# Shaping an antibody Fv against an Adineta PABC domain

A glutamate on one of the target's helices sits in a ring of heavy-chain side chains in the starting model. The target is a PABC domain-containing protein from Adineta, and the binder is an antibody Fv. Nothing here is measured: every structure and outcome comes from computational prediction.

Target: MSSLASELASISSPEQQKEFLGNKLFPLVLERVKHPDITSKVTGELLELDNDELCRLIDSQDALSAKIDEVKAEIEACEPLSFPK

Starting design: VH: DVQLQESGPSLVKPSQTLSLTCSVTGDSVSRGYWSWIRKFPGNRLEYMGYVRYNGKTFYNPSLKSRISITRDTSKNQYYLDLNSVTTEDTATYYCANRDGPYWGQGTLVTVSA VL: DIVLTQSPATLSVTPGNSVSLSCRASQSVSIALHWYQQKSHESPRLLIKYTDELQSGIPSRFSGSGSGTDFTLSINSVETEDFGMYFCQQIGWLLLTFGGGTKLEIK

Folding the sequences together gives this model.
């Protein structure tokens, strides 16, 4: 049973659908990148993807990790400074 | 050092478009995240949205039908357009980088007939 | 939206005493919580990033603590220049939100 797709389908507003997906994505991205600031930026870029693709990414750790790394590198190329360490 | 400064009209009539400019020095608007924030009478702060390094935007859903944030990388400026204003849009408007610490001085915009 | 509730709304203190300002989030923001000070006719000034990271140029009498939904800004031995508004801000979700503020005023 795909509870994620079912929950998303119950939300009528596209904006609320993105908020729902963002809330699901954020902890997964945080686990990978470890920094809240980077997490928020990566999550924001990911949410530009279609909802169907986002559902697939949330359900696949390997696919999501690869996409996070790609987006993070893109952000770093355009904002290469203050990652906390 | 990064500095931001707002400019634009201080008085706008209802139903018109509020248009503001943020001039940035010490960093490039083609990098990072550049935002607009407003402070209402009574000290309530509202995050309006931002433009990203790739030109894409994020808007507060409460403003989505009325707001546009754009930039001009050749002038190193970014802009706020807020359509169909009412007296409830009276506020001090700030430009700021998304994550801080750089804020403009703020500009009071009054919406009045 | 993540709602940040600041308490108290107004805090009266005699200089030299210590105070704590509360910020509570409607959902977890992890450590992604900033504190700002705003004095009359000035722009907000960033005091603390990420719950407890004191910013350059901010006096050491300021400190932050908390995580998840409960956050505190502490000011040890309040100085006269500390009076003004204090706002928390979360950056842990797509829509950045501010608390309603705490006014710190002289008793």
């Amino acid at each position: 049973m795909s509870s994620l797709a079912s929950e998303l389908a119950s939300i009528s507003s596209p904006e609320q659908q993105k908020e729902f997906l963002g809330n699901k994505l954020f902890p997964l991205v945080l686990e990978r990148v470890k920094h809240p600031d980077i997490t928020s930026k990566v999550t924001g870029e990911l949410l530009e993807l279609d909802n169907d693709e986002l559902c697939r990414l949330i359900d696949s750790q390997d696919a999501l990790s690869a996409k996070i790394d790609e987006v993070k590198a893109e952000i770093e190329a355009c904002e290469p400074l203050s990652f906390p360490k | 050092d990064v500095q931001l400064q707002e400019s634009g009209p201080s008085l706008v009539k209802p139903s018109q478009t509020l248009s503001l400019t943020c001039s940035v020095t010490g960093d490039s608007v083609s990098r990072g995240y550049w935002s607009w924030i407003r402070k209402f009478p009574g000290n309530r702060l509202e995050y309006m949205g931002y433009v990203r390094y790739n030109g894409k935007t994020f808007y507060n859903p409460s403003l989505k039908s009325r707001i546009s944030i754009t930039r001009d990388t050749s002038k190193n400026q970014y802009y706020l357009d807020l359509n169909s204003v009412t007296t409830e849009d009276t506020a001090t408007y700030y430009c700021a980088n998304r994550d801080g610490p750089y804020w403009g001085q703020g500009t009071l915009v009054t919406v009045s007939a | 939206d993540i709602v940040l509730t600041q308490s108290p709304a107004t805090l009266s203190v005699t200089p030299g005493n210590s105070v704590s300002l509360s910020c509570r989030a409607s959902q977890s923001v992890s450590i992604a919580l900033h504190w700002y000070q705003q004095k009359s006719h000035e722009s907000p000034r960033l005091l603390i990033k990420y719950t407890d990271e004191l910013q350059s140029g901010i006096p050491s009498r300021f400190s932050g603590s908390g995580s998840g939904t409960d956050f505190t800004l502490s000011i040890n031995s309040v100085e006269t220049e500390d009076f003004g508004m204090y706002f928390c801000q979360q950056i842990g979700w797509l829509l950045l939100t501010f608390g309603g503020g705490t006014k710190l005023e002289i008793k």

Numbering is sequential along each chain, rather than following an antibody scheme. The glutamate is the target's Glu45, met by heavy-chain Arg52, Tyr53 and Asn54. The light chain lies against the target's Pro36, Asp37, Thr43 and Leu47. Each variant is compared with the working design, the best so far.

## Light-chain S30G and I91V

With light-chain S30G and I91V, binding holds steady, per the model. Position 30 makes no stable contact either way. Ile91 rests on the target's Asp37, while the shorter valine only grazes that area, suggesting this packing contributes little. Neither change is kept.

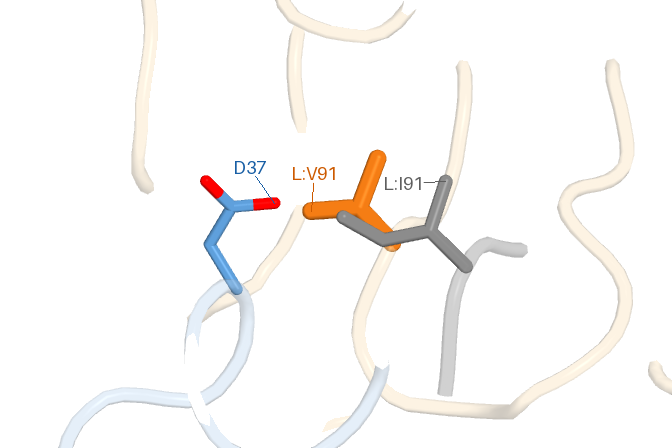
Light-chain I91V beside target Asp37, with the old side chain gray, the new one orange and the target blue. These views use one predicted model apiece and draw its polar contacts as dashes; the discussion ignores those that don't recur across predictions.

## Heavy-chain Y33F and Y53H

As a result of heavy-chain Y33F and Y53H, predicted affinity falls sharply. Tyr33 lies against the target's Lys41 and Glu79; Tyr53 hydrogen-bonds to Glu45 and covers Ile75 and Cys78. Both hydroxyls go, and the model cannot place the variant reliably. Either change could be responsible, and both are dropped.

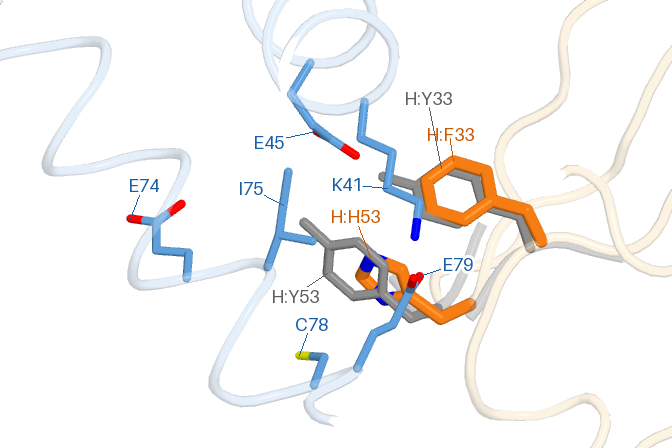
Heavy-chain Y33F and Y53H with target Lys41, Glu45, Ile75, Cys78 and Glu79.

## Heavy-chain R52H and Y53W, light-chain Y50H

Introduced together, heavy-chain R52H and Y53W and light-chain Y50H severely impair predicted binding, leaving no dependable pose. Arg52 forms salt bridges with the target's Glu45 and Glu48, which a shorter, mostly neutral histidine would struggle to replace. But Tyr53's hydroxyl and Tyr50's packing on target Asp37 are also at stake, so blame is unclear. None is kept.

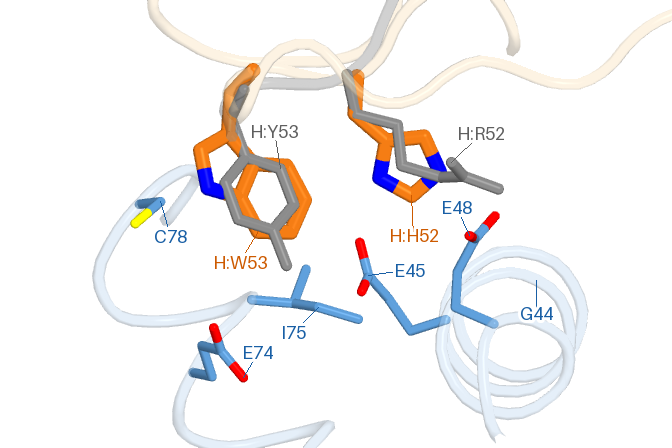
Heavy-chain R52H and Y53W near target Gly44, Glu45, Glu48, Ile75 and Cys78.

## Heavy-chain R98E and D99H

The heavy-chain R98E and D99H variant is predicted to bind far less strongly, and its placement is uncertain. Arg98 only brushes the target, but Asp99 pairs with the target's Lys41. Removing that salt bridge while putting a glutamate near target Asp37 plausibly spoils the electrostatics. Both are discarded.

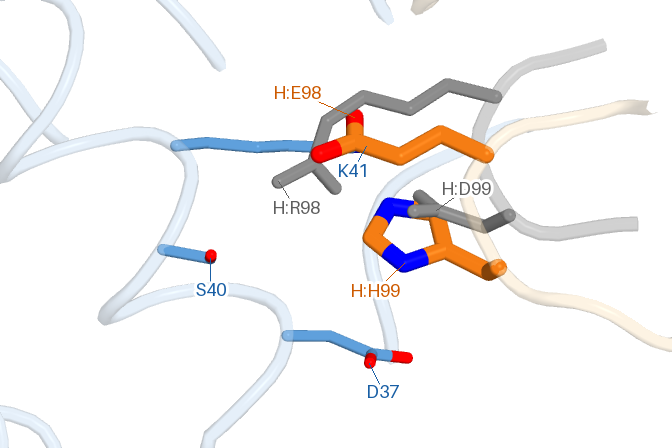
Heavy-chain R98E and D99H facing target Asp37, Ser40 and Lys41.

## Heavy-chain R31L and R52S

The modelling suggests that heavy-chain R31L and R52S greatly loosen binding; no credible complex emerges. Arg31 rests on the target's Cys78, and serine cannot reproduce Arg52's salt bridges. Stripping positive charge opposite an acidic surface is a likely cause, though the changes are not separated. The working design stands.

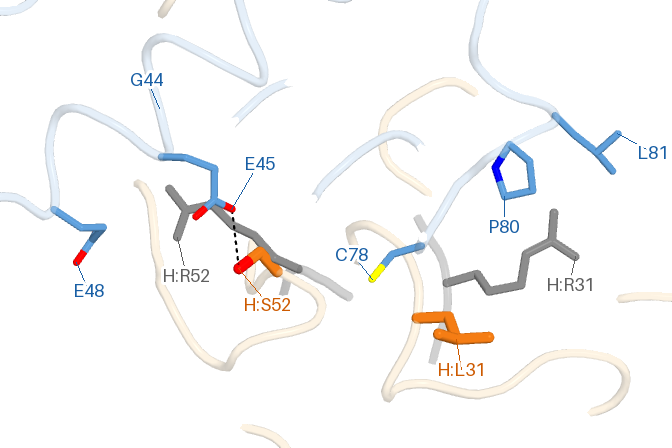
Heavy-chain R31L and R52S with target Glu45, Glu48 and Cys78.

## Heavy-chain R98W and light-chain G92L

With heavy-chain R98W and light-chain G92L, the predicted interaction benefits greatly. Both positions previously just skimmed the target. Trp98 now lies against the target's Ser40 and Lys41, while Leu92 packs against Phe26 and hydrogen-bonds through its backbone to Ser40. Filling these gaps with nonpolar bulk probably helps, though neither change can claim the credit alone.

The pose also shifts. Heavy-chain Val2, Gly26 and Asp27 reach the target's tail at Leu81 to Phe83, while heavy-chain Asn54 lets go of Glu45 and Lys56 leaves Glu48. This becomes the working design.

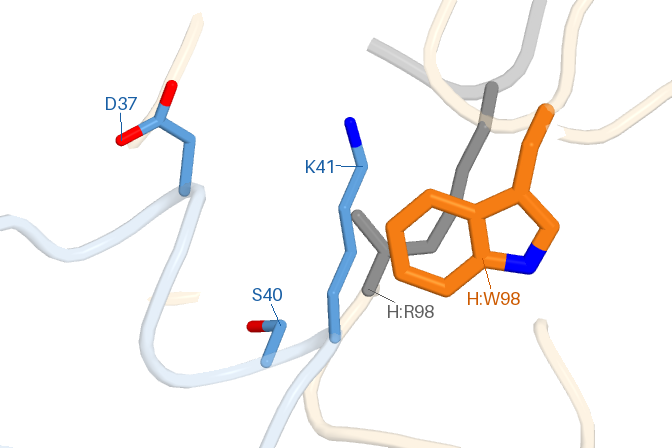
Heavy-chain R98W beside target Asp37, Ser40 and Lys41.

## Light-chain S30G, I91V and L94A

On trying light-chain S30G, I91V and L94A, modelled binding stays about level. Position 30 loses the target's Phe26, and position 94 loses Gly44 and Leu47, so these contacts appear dispensable. Position 91 keeps its hydrogen bond to target Ser40, which needs only the backbone. None is carried forward.

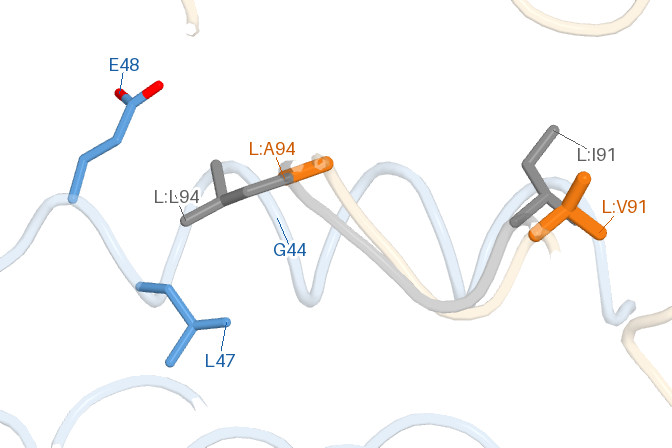
Light-chain L94A and I91V, with target Gly44, Leu47 and Glu48.

## Heavy-chain Y33L

Heavy-chain Y33L lowers predicted affinity steeply, and the model finds no convincing pose. In the working design, Tyr33 packs against the target's Lys41 and Glu45 and hydrogen-bonds to the latter. Leucine offers neither ring nor hydroxyl. This single change shows that the model depends on the tyrosine, without saying which feature matters more. Tyr33 stays.

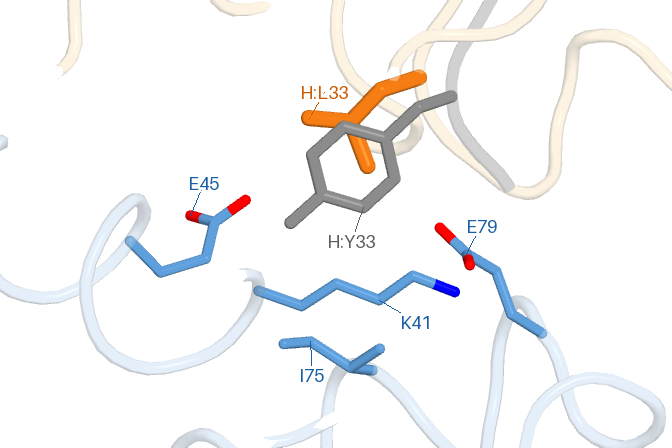
Heavy-chain Y33L among target Lys41, Glu45, Ile75 and Glu79.

## Light-chain A32T

Light-chain A32T improves predicted binding. Alanine scarcely reaches the target's Phe26, whereas threonine packs against the ring. The snugger fit seems to outweigh the loss of light-chain Tyr50's hydrogen bonds to target Ser40 and the Pro36 backbone. Thr32 joins the working design.

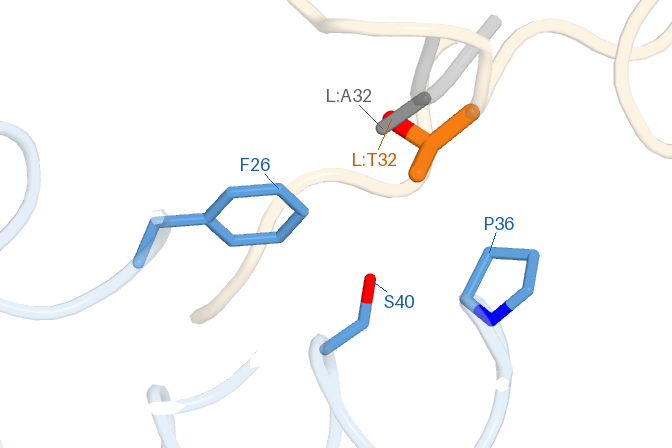
Light-chain A32T near target Phe26, Pro36 and Ser40.

## Light-chain Q27Y, S30Y and L94F

The light-chain Q27Y, S30Y and L94F variant is expected to bind about as strongly as the working design. Tyr30 extends from the target's Phe26 to Pro27, but Tyr27 forfeits the glutamine's hydrogen bond to Asn23, and Phe94 retains Leu47 while losing Gly44. Gains and losses may cancel, and none of the changes is kept.

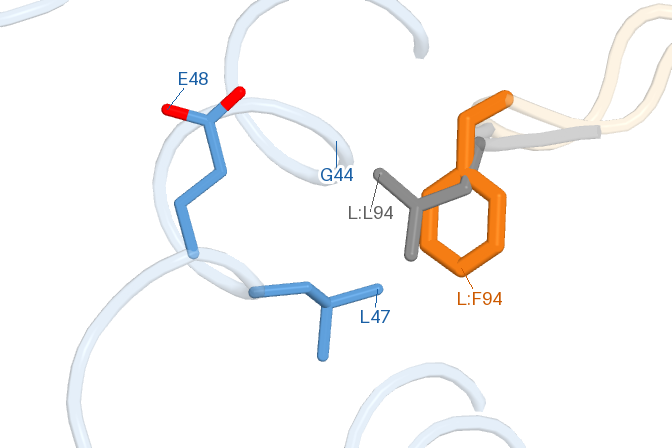
Light-chain L94F beside target Gly44, Leu47 and Glu48.

## Light-chain S30N, L94R and L95N

The modelled complex suggests that light-chain S30N, L94R and L95N tighten binding. The local contacts do not explain why: Asn30 meets the target's Phe26 as serine did, Arg94 trades packing for glancing contact, and position 95 still has no steady partner. Arginine's charge may suit nearby target Glu48, though no salt bridge appears. Farther off, heavy-chain Asn54 gains a hydrogen bond to target Glu74, and heavy-chain Asp27 settles against Ser82. All three changes are carried forward.

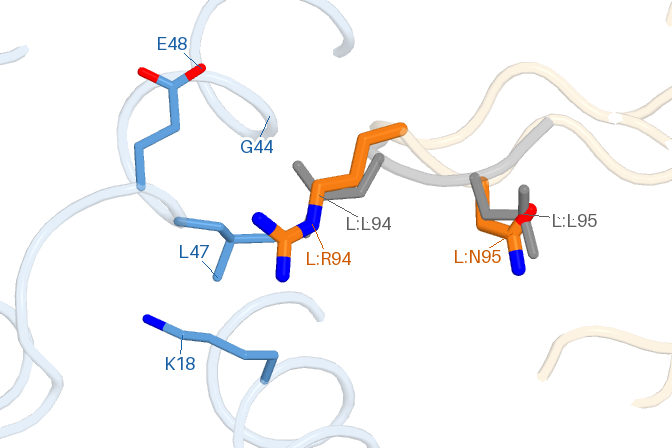
Light-chain L94R and L95N, with target Lys18, Gly44, Leu47 and Glu48.

## Heavy-chain R31E and G32A

Under heavy-chain R31E and G32A, the predicted interaction suffers. Arg31 runs along the target from Cys78 to Leu81, donating hydrogen bonds to the backbones of Ala77 and Glu79. Glutamate cannot donate these, and heavy-chain Asp27 also loses its hold on the tail. Ala32 keeps the backbone bond to target Cys78 and adds packing on Pro80 and Phe83, so the charge reversal is the likelier cause. Both are dropped.

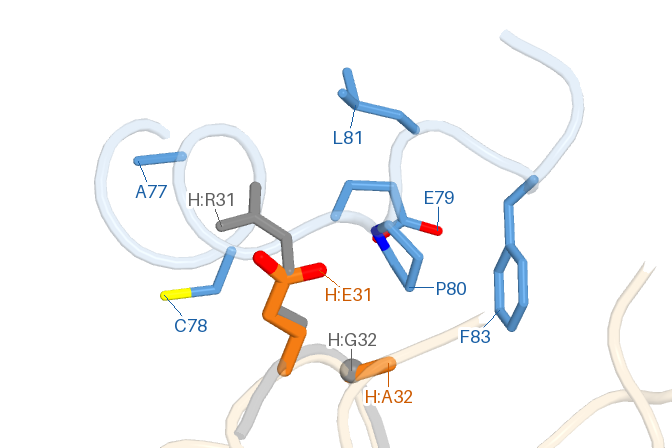
Heavy-chain R31E and G32A along target Ala77 to Leu81 and Phe83.

## Heavy-chain W34L

With heavy-chain W34L, binding drops heavily, per the model. Trp34 lies against the target's Phe83, a contact leucine fails to maintain. Heavy-chain Gly26 and Asp27 lose tail contacts too, suggesting that the indole both seats Phe83 and supports the surrounding antibody loop. Trp34 stays.

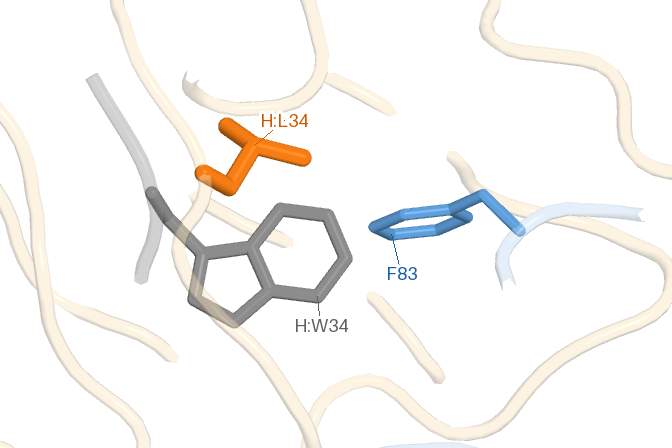
Heavy-chain W34L beside target Phe83.

## Light-chain T32A and W93G

After light-chain T32A and W93G, predicted affinity roughly holds. Trp93 spans the target's Gly22, Asn23, Phe26, Thr43 and Leu47, while glycine makes only fleeting contact. Ala32 now packs on Phe26, which Thr32 merely grazes in the current working design, and light-chain Ile2 gains a backbone bond to target Glu19. Such rearrangement may compensate, but the contacts do not fully explain the tolerance. Neither change is kept.

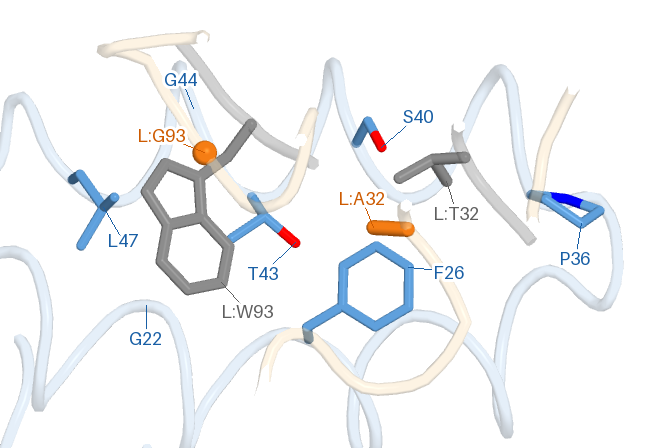
Light-chain T32A and W93G with target Gly22, Phe26, Ser40, Thr43 and Leu47.

## Light-chain T32S and L92F

Light-chain T32S and L92F impair predicted binding. Ser32 skims the target as threonine does, and Phe92 preserves leucine's contacts with the target's Phe26 and Ser40. Heavy-chain Asn54 loses target Glu74, and heavy-chain Asp99 approaches the like-charged Asp37. A rigid ring at 92 might nudge the Fv out of position, but the cause is unresolved. Both are dropped.

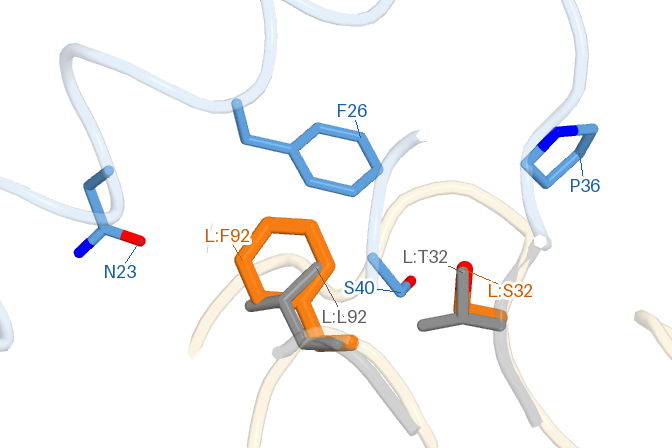
Light-chain T32S and L92F near target Asn23, Phe26, Pro36 and Ser40.

## Light-chain L92M

The light-chain L92M variant is computed to bind about as strongly as the working design. Methionine keeps both the packing on the target's Phe26 and the backbone bond to Ser40, consistent with a site that accepts a flexible nonpolar chain. Leu92 remains.

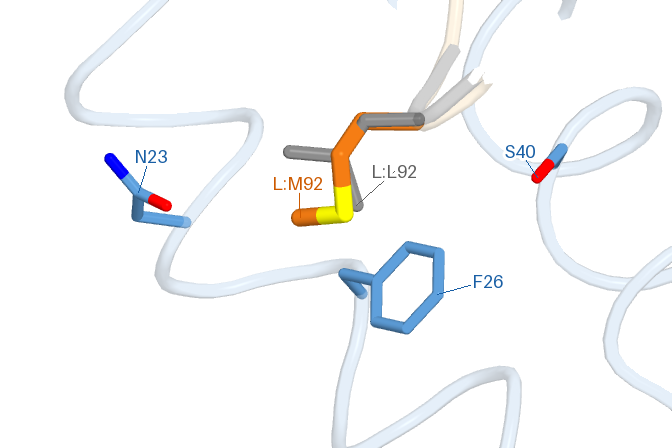
Light-chain L92M with target Asn23, Phe26 and Ser40.

## The final design

The best design carries heavy-chain R98W and light-chain S30N, A32T, G92L, L94R and L95N. Its predicted binding is far better than the starting design's, and its interface is modelled with confidence.

Final design: VH: DVQLQESGPSLVKPSQTLSLTCSVTGDSVSRGYWSWIRKFPGNRLEYMGYVRYNGKTFYNPSLKSRISITRDTSKNQYYLDLNSVTTEDTATYYCANWDGPYWGQGTLVTVSA VL: DIVLTQSPATLSVTPGNSVSLSCRASQSVNITLHWYQQKSHESPRLLIKYTDELQSGIPSRFSGSGSGTDFTLSINSVETEDFGMYFCQQILWRNLTFGGGTKLEIK

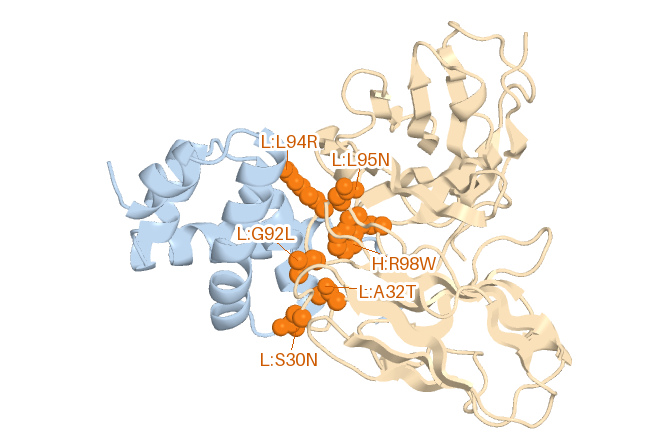
The whole final complex, target pale blue and binder pale orange, with side chains that differ from the start as orange spheres.

## What this target wants

The predictions favor hydrogen-bond donors and positive charge around the target's Glu45 and Glu48. Heavy-chain Tyr33 has the clearest support; Arg52 and Tyr53 look important but are only altered alongside other residues. The target's tail favors heavy-chain Trp34 against Phe83 and, probably, Arg31 along the backbone from Ala77 to Leu81.

The largest predicted gain pairs an aromatic at heavy-chain 98, over target Lys41, with an aliphatic at light-chain 92, against Phe26, where leucine or methionine serves. Threonine at light-chain 32 helps on its own, although alanine is tolerated once Trp93 is removed. Light-chain 30, 91, 93 and 94 are comparatively forgiving, with Asn30, Arg94 and Asn95 favored as a set.

The predictions argue against leucine at heavy-chain 33 or 34. Less directly, they discourage removing the arginines at heavy-chain 31 and 52, introducing glutamate at heavy-chain 31 or 98 opposite the target's acidic residues, and combining light-chain Ser32 with Phe92.